Target: Proteasome regulatory protein from *Theileria orientalis* (possibly one domain of it), numbered sequentially: MAEILELDKKRKNIELEMEALIDYLHSDECKNVGLKGALVDNEEFPRDDIDIYAVRKARGRVTCLKNDYDKLTEEIERKLHELHSEYRKNNAV
Starting antibody Fv, heavy and light chains, each numbered sequentially: VH: QVQLVQSGAEVKKPGSSVKVSCKASGGIISIYLTSWVRQAPGQGLEWMGGIFPVLGTLNYAQKFQGRVTITADESTSTAYMELSSLRSEDTAVYYCARSERIEYPKGGLDVWGQGTMVTVSS VL: QSVLTQPPSVSGAPGQRVTISCTGGNSKFGIFADTHWYQQLPGAAPKLLIYGNDKRPSGVPDRFSGSQSGTSASLAITGLQADDEADYYCQSNYYFRPLQFFGGGTQLTVL

The two are predicted to dock like this:
Amino acid sequence: MAEILELDKKRKNIELEMEALIDYLHSDECKNVGLKGALVDNEEFPRDDIDIYAVRKARGRVTCLKNDYDKLTEEIERKLHELHSEYRKNNAV
Amino acid sequence: QVQLVQSGAEVKKPGSSVKVSCKASGGIISIYLTSWVRQAPGQGLEWMGGIFPVLGTLNYAQKFQGRVTITADESTSTAYMELSSLRSEDTAVYYCARSERIEYPKGGLDVWGQGTMVTVSS
Amino acid sequence: QSVLTQPPSVSGAPGQRVTISCTGGNSKFGIFADTHWYQQLPGAAPKLLIYGNDKRPSGVPDRFSGSQSGTSASLAITGLQADDEADYYCQSNYYFRPLQFFGGGTQLTVL
């Protein structure tokens, strides 16, 4: 169904952006801080070895993209259920 | 309620190919992710690849890339796995499996075929 | 990318609780990967016990439970029974790619 393929294309575009953001967060530039690493030092001052504002922005974008991805997944699942229902109706014996 | 019925056991020589079929009896294949998993005697499970026909999704485990071909024929509700350049290490039971749920791409494998023994010997 | 590590064997007495761990390597996508668990009785095809980290398919008793934290997942079996003696496999999906890896398997012995 063309609608399902278009939704999946949107998911694939989100995957590419999320992958790039996660790669950035695990880069040498970010000191492998990732999605959950500390943004403060042992004395609770903001770290100065990474760009903490860029890291927070990337983490926030990943969260937004995850939510969008999940919504698209739910929509695809609904449409797959519709296709399954139509197949059963057309092939009912 | 769907059953996955696989083709029968095969004995093959090294260097040849084998093609195993997996028919979805009482169902369709186009809206499900069908996976292929093998198990050598006394060994663990090894994922080979999978196909999701309606989305055009086709993925292979890197170990098998270049030797495995997975296809699906919607008109017969049958998936196929072909493994080429067979070696003795390819002796295994080959399973097809899929989710009874239509939950793309989460993929819990709750329906399994009976397995197809492929023996590679000279 | 991650190799899934399971203990080769675990054991327990009837009525006891056992856990089986499944630990991934460093995977940058570990927090988005789902873990599934399978039981394989001798001579049988595997059977799905847990999907999506902690969900049970219909017909699987609630004495089987799953959990995940970071790159580590766990299967717990309470009220251990002789019929639970089997091989258990974890499997992980990449969230974005159907690259699936099985753990090496864990042989559960009921003493």
The structures, and the labels saying which design binds better, are all computed from predicted complexes; none of this is measured.

The first design carries two heavy-chain substitutions, Tyr32Met in CDR-H1 and Tyr104Arg in CDR-H3. Together they are predicted to leave the stability of the complex about where it was, so the starting design remains the running best. Tyr32 only grazes target His84, and Met32 finds no lasting partner. Tyr104 lies against target Arg11; Arg104 puts a second positive charge near that residue but also hydrogen-bonds to target Tyr69. A plausible reading is that the new hydrogen bond offsets the like charges.

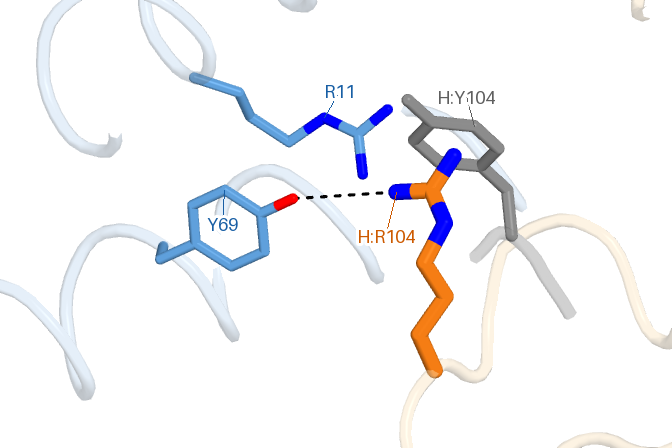
Heavy Tyr104Arg beside target Arg11 and Tyr69, with the old side chain gray, the new one orange and the target's residues blue; the old binder is laid onto the new pose. Each close-up shows one of several predicted models, with close polar atoms joined by dashes; the text follows the consensus of the predictions, so the two can differ.

The next design combines heavy Glu103Gln in CDR-H3 with light Phe96Ile in CDR-L3. The pair is predicted to stabilize the complex, and both substitutions are carried forward in a new running best. Residue 103 sits at the edge of target Glu77 before and after, but Gln103 no longer brings a negative charge there, which probably helps. Phe96 covers target Glu15, Met18 and Tyr69; the smaller Ile96 keeps Met18 and moves onto Glu19. Nearby, heavy Arg101 gains a salt bridge with Glu77. The two substitutions arrive together, so neither can claim the gain.

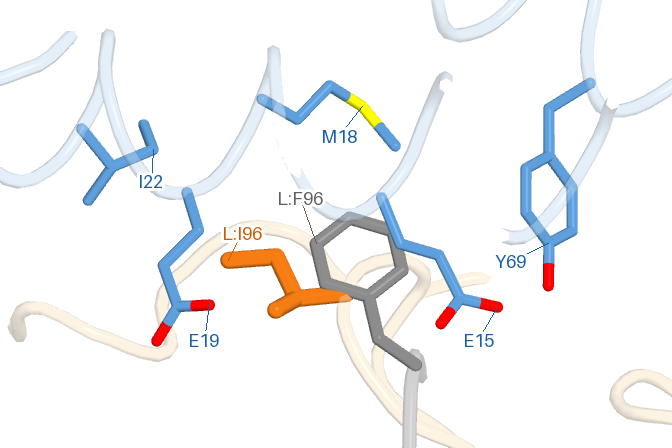
Light Phe96Ile with target Glu15, Met18, Glu19, Ile22 and Tyr69.

Four light-chain substitutions follow: Asn26Ser, Ser27Gly and Phe32His in CDR-L1, and Ile96Asp in CDR-L3. This design is predicted to destabilize the complex severely, and the running best stands. In the running best, Asn26 skims the target stretch from Asn32 to Lys36, Ser27 touches His26 lightly, Phe32 brushes Lys66, and Ile96 rests on Met18 and Glu19. The variant's modelled placement is too uncertain to read any new contacts. One likely problem is Asp96, whose charge suits neither the apolar Met18 nor the acidic Glu19.

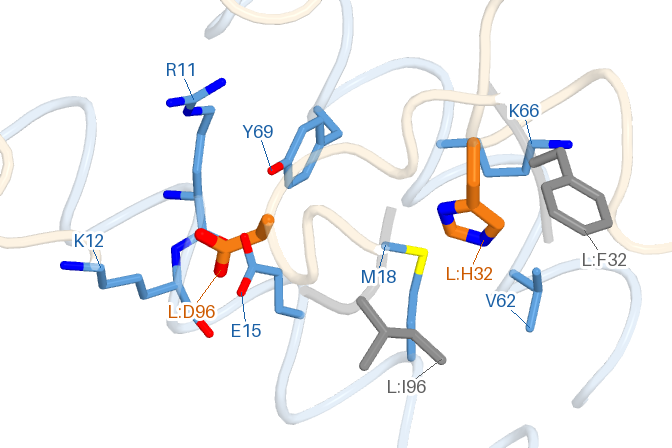
Light Ile96Asp and Phe32His with target Arg11, Lys12, Glu15, Met18, Val62, Lys66 and Tyr69, the variant laid onto the earlier design's pose.

Another design brings heavy Val54Ile in CDR-H2, heavy Gln103Leu and Gly107Ser in CDR-H3, and light Ile96Phe. It is predicted to destabilize the complex relative to the running best, which is kept. Ile54 holds the same two target residues as Val54, Met1 and Leu80, and position 107 has no lasting contact either way. Leu103 now presses on Glu77, while Phe96 recovers Glu15 and Tyr69 at the expense of Glu19. An apolar leucine is a poor match for a charged glutamate, which may contribute, but the four substitutions are not separated.

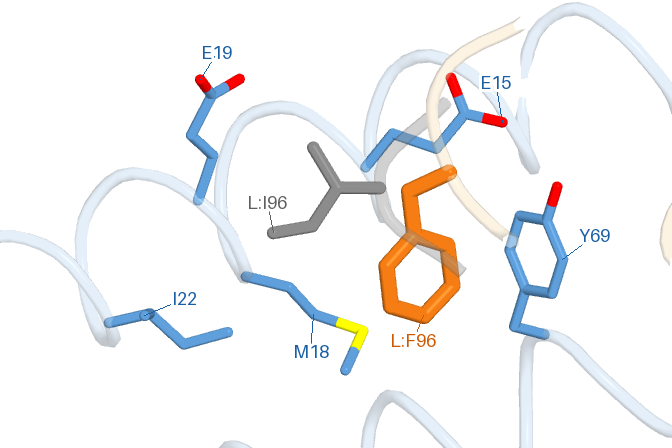
Light Ile96Phe with target Glu15, Met18, Glu19, Ile22 and Tyr69.

Heavy Gln103Tyr and light Tyr95Asn, both in third CDR loops, make up the next design. A large predicted destabilization results, and neither is carried forward. Tyr103 gains a good deal, with a hydrogen bond to target Arg11 and contact with Arg11, Ile76 and Leu80. On the light chain, Tyr95 lies among Met18, Lys66, Tyr69 and Asp70 and hydrogen-bonds to Asp70; Asn95 holds none of them. The likely reason is that the short asparagine cannot replace the broad aromatic ring, and the new contacts at 103 do not make up for it.

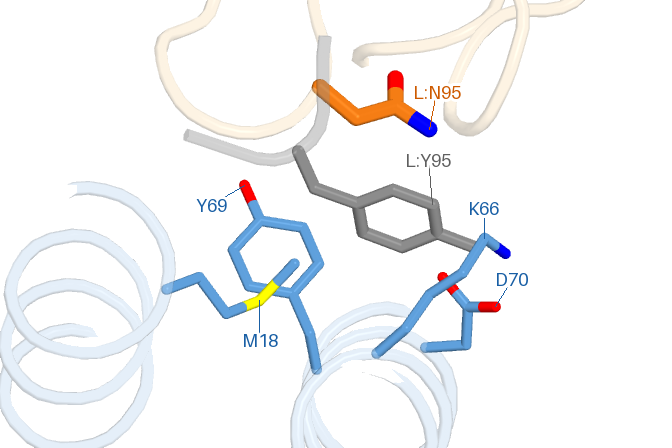
Light Tyr95Asn with target Met18, Lys66, Tyr69 and Asp70.

Next come heavy Tyr32Asp in CDR-H1 and light Ser27Gly in CDR-L1. The computed effect is again strongly destabilizing, and the running best is unchanged. Before the change, Tyr32 has no lasting target contact and Ser27 only skims His26. The model does not place the variant with enough certainty to compare contacts, and such slight starting contacts do not explain so large a loss.

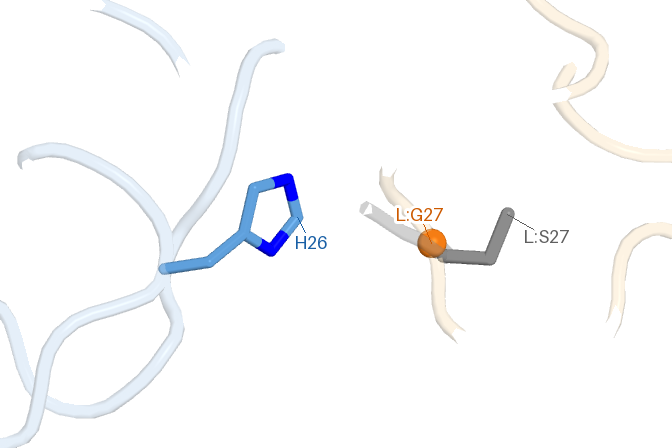
Light Ser27Gly near target His26.

Two CDR-H3 substitutions, heavy Ile102Asn and Lys106Arg, form the next design. The complex is predicted to be far less stable, so both are dropped. Ile102 sits on target Leu80 and His81, whereas Asn102 merely brushes Leu80 and Glu77. Arg106 keeps the salt bridge that Lys106 makes with Asp70, as expected when one positive side chain replaces another. Heavy Tyr104 and Pro105 also lose their places on Arg11 and Tyr69. A polar amide is a weak partner for Leu80, which may be part of the cause.

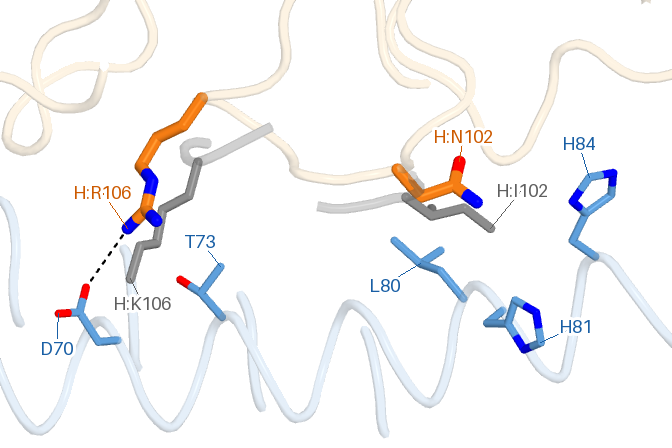
Heavy Ile102Asn and Lys106Arg with target Asp70, Thr73, Leu80, His81 and His84.

The light chain then takes Ser27Thr and Ile31Val in CDR-L1 with Tyr95Phe and Ile96Glu in CDR-L3. This combination is predicted to destabilize the complex by a wide margin, and the running best holds. Ile31 had rested on target Ile22, Leu35 and Lys66, and Tyr95 and Ile96 had held the Met18 region. The new pose is too poorly defined to show what survives. Glu96 would put a negative charge near Glu15 and Glu19, a likely source of repulsion; Phe95 also lacks the hydroxyl of tyrosine.

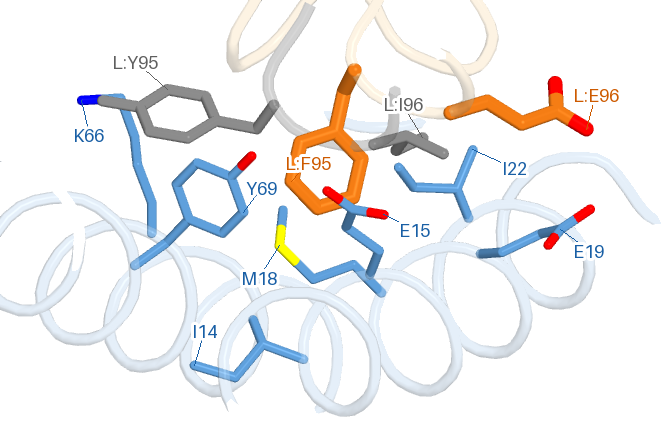
Light Tyr95Phe and Ile96Glu with target Ile14, Glu15, Met18, Glu19, Ile22, Lys66 and Tyr69.

Heavy Gly108Ser in CDR-H3 is next, joined by light Lys28Ile in CDR-L1, Lys55Glu in CDR-L2 and Ile96Phe in CDR-L3. The prediction is a much less stable complex, and nothing is kept. Positions 108 and 55 make no lasting contact before or after. Lys28 forms a salt bridge with target Asp23, which the uncharged Ile28 cannot, and this probably matters. Phe96 stays on Met18 and trades Glu19 for Tyr69. Elsewhere, the salt bridges from heavy Arg101 to Glu77 and heavy Lys106 to Asp70 also disappear.

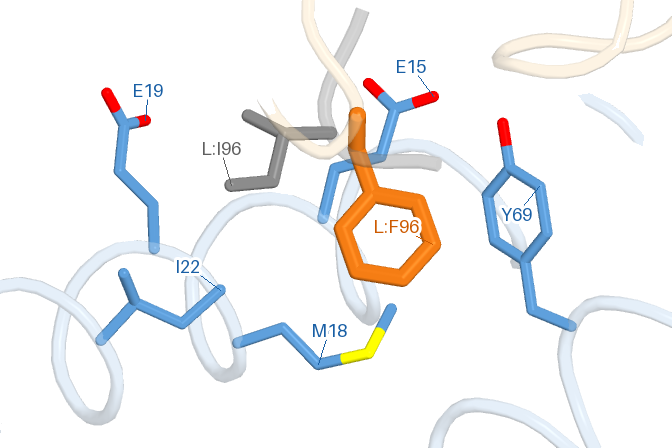
Light Ile96Phe with target Glu15, Met18, Glu19, Ile22 and Tyr69.

Heavy Val54Ile returns, this time with heavy Ser99Gln and Gln103Glu in CDR-H3 and light Ile96Phe. The set is predicted to be strongly destabilizing, leaving the running best in place. Ile54 again matches Val54 on Met1 and Leu80, and residue 99 reaches nothing. Glu103 lies against target Glu77, and the salt bridge between heavy Arg101 and Glu77 is lost. Repulsion between two negative side chains is a reasonable inference, though Phe96, now on Glu15, Met18 and Tyr69, changes at the same time.

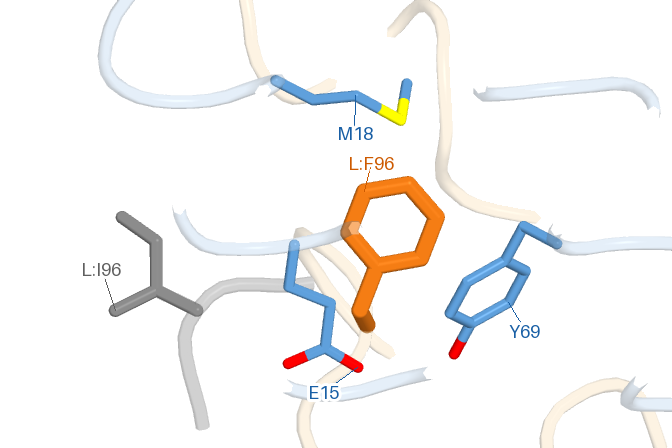
Light Ile96Phe with target Glu15, Met18 and Tyr69, the old binder laid onto the new pose.

Heavy Val54Ile appears once more, with light Ile31Leu and Ala33Gly in CDR-L1 and Lys55Glu in CDR-L2. This design is predicted to stabilize the complex, and all four substitutions enter the new running best. Ile54 keeps Met1 and Leu80. Leu31 loses its hold on Ile22, Leu35 and Lys66, but light Phe32 moves onto Ile22 and Leu35, and Lys28 also reaches Ile22. Positions 33 and 55 have no lasting contact, and the Arg101 salt bridge with Glu77 goes. The contacts do not show which substitution brings the improvement.

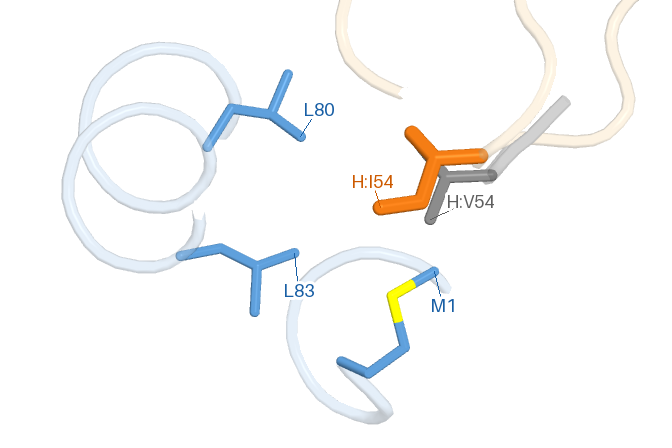
Heavy Val54Ile with target Met1, Leu80 and Leu83.

From this new running best, one design changes heavy Ile54 to lysine (Ile54Lys) and light Tyr94 in CDR-L3 to arginine (Tyr94Arg). Predicted stability is essentially unchanged, and the running best stays as it was. Lys54 keeps Met1 but leaves Leu80, while Arg94 gives up the contact Tyr94 has with Ile22. Heavy Arg101 regains its salt bridge with Glu77, but heavy Tyr104 loses its backbone hydrogen bond to Arg11. These gains and losses may roughly cancel.

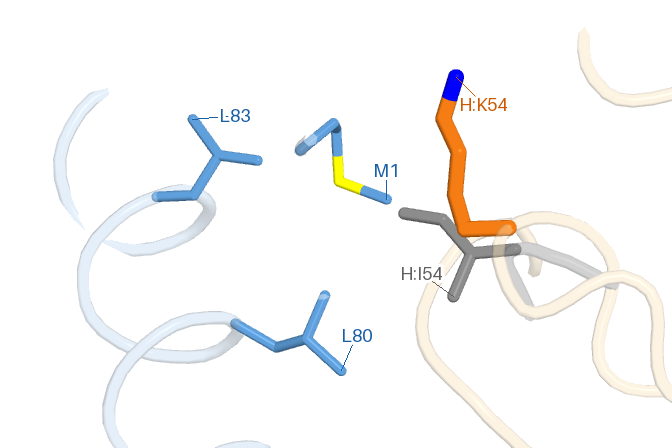
Heavy Ile54Lys with target Met1, Leu80 and Leu83.

Heavy Ile31Val in CDR-H1 and Phe52Tyr in CDR-H2 are tried together. They are predicted to destabilize the complex, so Ile31 and Phe52 remain. Ile31 lies on target Leu80 and His84, and Phe52 on Leu80; after the change, both positions only graze Leu80. The shorter valine and the more polar tyrosine probably cover this apolar patch less well, even though the Arg101 salt bridge with Glu77 returns.

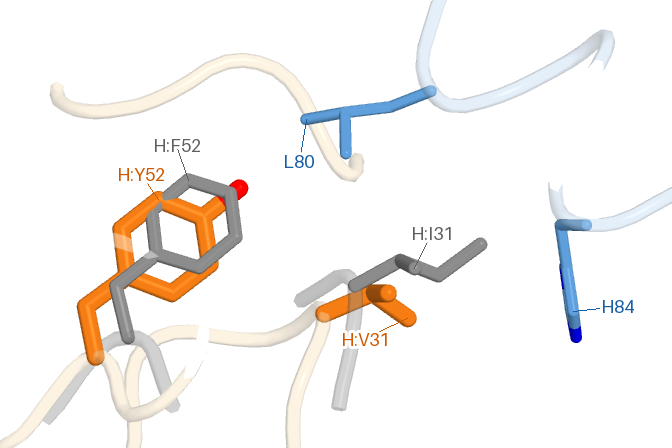
Heavy Ile31Val and Phe52Tyr with target Leu80 and His84.

The next design pairs heavy Ile102Gly in CDR-H3 with light Tyr94Thr in CDR-L3. The complex is predicted to be more stable, and both substitutions join the running best. By now Ile102 faces Glu77, not Leu80, and Gly102 merely touches that residue; Thr94 leaves Ile22. The gain appears elsewhere: the side chain of light Asn26 hydrogen-bonds to the backbone of target Val33 and Leu35 and settles on Gly34. Removing an apolar side chain from beside a charged glutamate may cost little, but why Asn26 improves is not clear from the contacts.

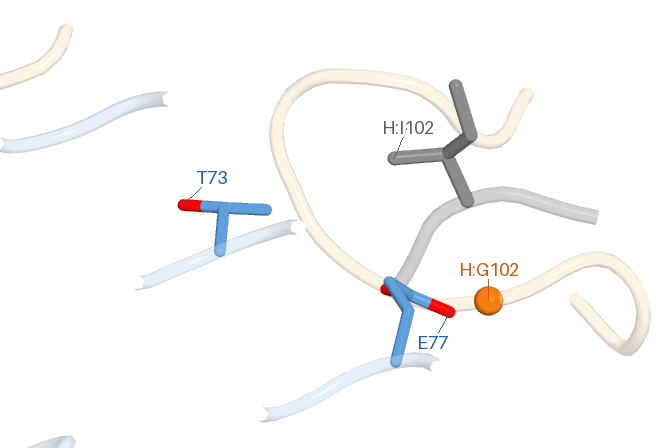
Heavy Ile102Gly with target Thr73 and Glu77.

Heavy Leu55Val in CDR-H2 and Arg101Thr in CDR-H3 are then combined with light Ser27Val and Gly30Ser in CDR-L1. A severe loss of stability is predicted, and all four are discarded. Val55 actually widens its contact from Asp8 to Ile4 and Leu5. Thr101 no longer reaches Glu77, though, and Val27 lacks the backbone hydrogen bond that Ser27 makes to His26. Asn26 also loses its contacts with Val33, Gly34 and Leu35. Those losses on the light chain probably outweigh the gain at 55.

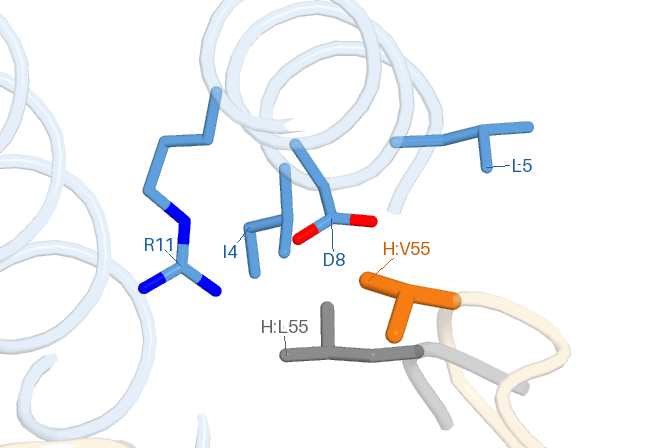
Heavy Leu55Val with target Ile4, Leu5, Asp8 and Arg11.

Heavy Tyr104His and light Tyr95Asp come next, one in each third CDR loop. They are predicted to destabilize the complex greatly, and the running best is retained. The binder shifts on the target. His104 gives up the backbone hydrogen bond to Arg11 and gains hydrogen bonds to Glu74 and Glu77, but Asp95 keeps none of the contacts Tyr95 makes with Met18, Lys66, Tyr69 and Asp70. A negative charge in place of an aromatic ring near Asp70 is a likely liability.

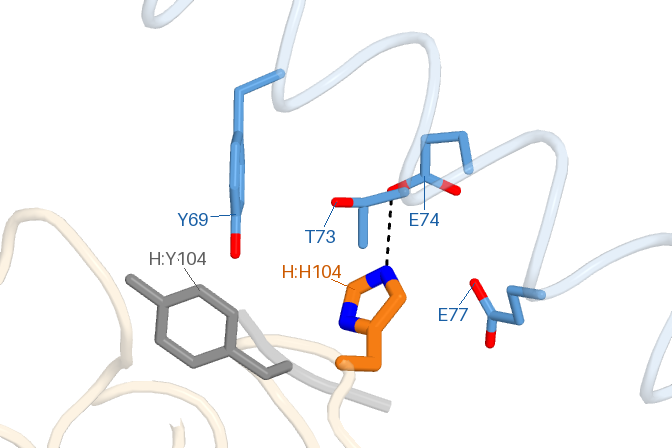
Heavy Tyr104His with target Tyr69, Thr73, Glu74 and Glu77.

Another design joins heavy Tyr32Ser in CDR-H1 to light Ser27Asn in CDR-L1. It is predicted to destabilize the complex, and neither substitution is adopted. In the current running best, Tyr32 lies on target His84 and hydrogen-bonds to it; Ser32 only brushes it, probably because it is so much smaller. Asn27 also loses the backbone hydrogen bond to His26, so the blame cannot be assigned to one chain.

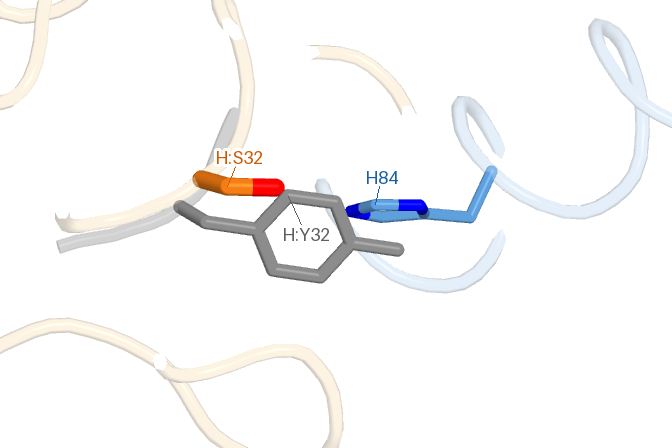
Heavy Tyr32Ser with target His84.

Heavy Ile31Tyr, Ile54Val and Leu55His now meet light Leu31Asn. The complex is predicted to be far less stable, and the running best is not replaced. Tyr31 reaches Met1, Leu80 and Leu83 but leaves His84, and His55 adds a hydrogen bond to Asp8. Against that, Val54 loses Met1, and Asn31 loses Lys66 and most of Leu35. Swapping apolar leucine for polar asparagine beside Leu35 may hurt, but the four changes cannot be told apart.

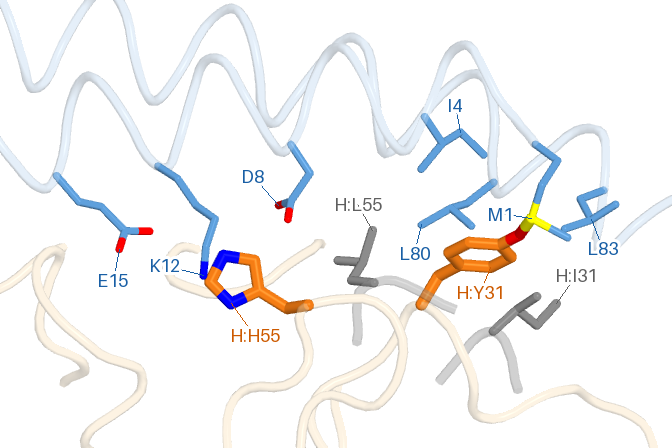
Heavy Ile31Tyr and Leu55His with target Met1, Ile4, Asp8, Lys12, Glu15, Leu80 and Leu83.

The best design overall is therefore the one completed by heavy Ile102Gly and light Tyr94Thr. It also carries heavy Val54Ile and Glu103Gln, and light Ile31Leu, Ala33Gly, Lys55Glu and Phe96Ile. It is predicted to be far more stable in complex than the starting design, with moderate confidence in the modelled interface.
Best design, heavy and light chains: VH: QVQLVQSGAEVKKPGSSVKVSCKASGGIISIYLTSWVRQAPGQGLEWMGGIFPILGTLNYAQKFQGRVTITADESTSTAYMELSSLRSEDTAVYYCARSERGQYPKGGLDVWGQGTMVTVSS VL: QSVLTQPPSVSGAPGQRVTISCTGGNSKFGLFGDTHWYQQLPGAAPKLLIYGNDERPSGVPDRFSGSQSGTSASLAITGLQADDEADYYCQSNTYIRPLQFFGGGTQLTVL

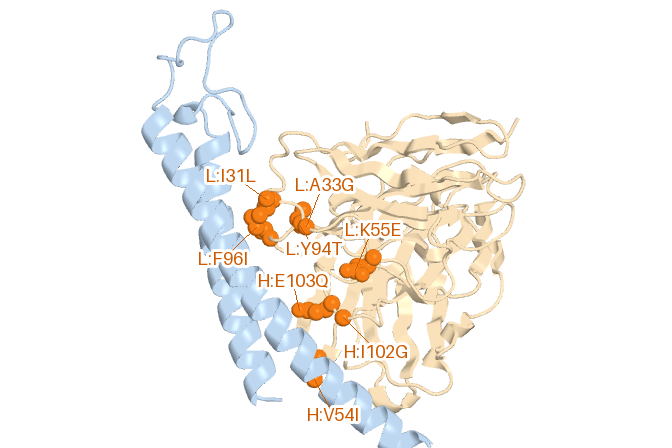
The whole final complex, target pale blue and binder pale orange, with the side chains that differ from the start as orange spheres.

For this target, the predictions favor a light chain that keeps Tyr95 among Met18, Lys66, Tyr69 and Asp70. Asparagine, phenylalanine and aspartate there all appear in strongly destabilized designs, though always with other substitutions. Next to it, position 96 favors a medium-sized apolar side chain: isoleucine is in every improved design, phenylalanine returns only in weaker ones, and the two acidic versions fare very badly near Glu15 and Glu19. In CDR-L1, Asn26 and Ser27 are best left alone, since no replacement tried there accompanies an improvement. Lys28 is worth keeping for its positive charge near Asp23, although its one replacement was not tested alone.

On the heavy chain, Ile31 and Phe52 favor staying apolar against Leu80 and its neighbors, and Leu55 is a sensible residue to keep beside Asp8. Position 54 is more forgiving: isoleucine fits well, and lysine is roughly neutral in its one pairing. Tyr32 is useful once it reaches His84, though methionine was tolerated in the starting design. At 103, near Glu77, uncharged, polar glutamine is favored over glutamate, leucine or tyrosine. Position 102 accepts glycine but not, in the one combination tried, asparagine.

The main things to avoid are added negative charge near Glu15, Glu19, Asp70 and Glu77, and the loss of the Tyr95 ring. New contacts are not a reliable guide by themselves, because several designs gain them and are still predicted to bind less well. Most of these lessons come from substitutions made together, so single changes at light 95, light 96 and heavy 103 would be the clearest way to test them.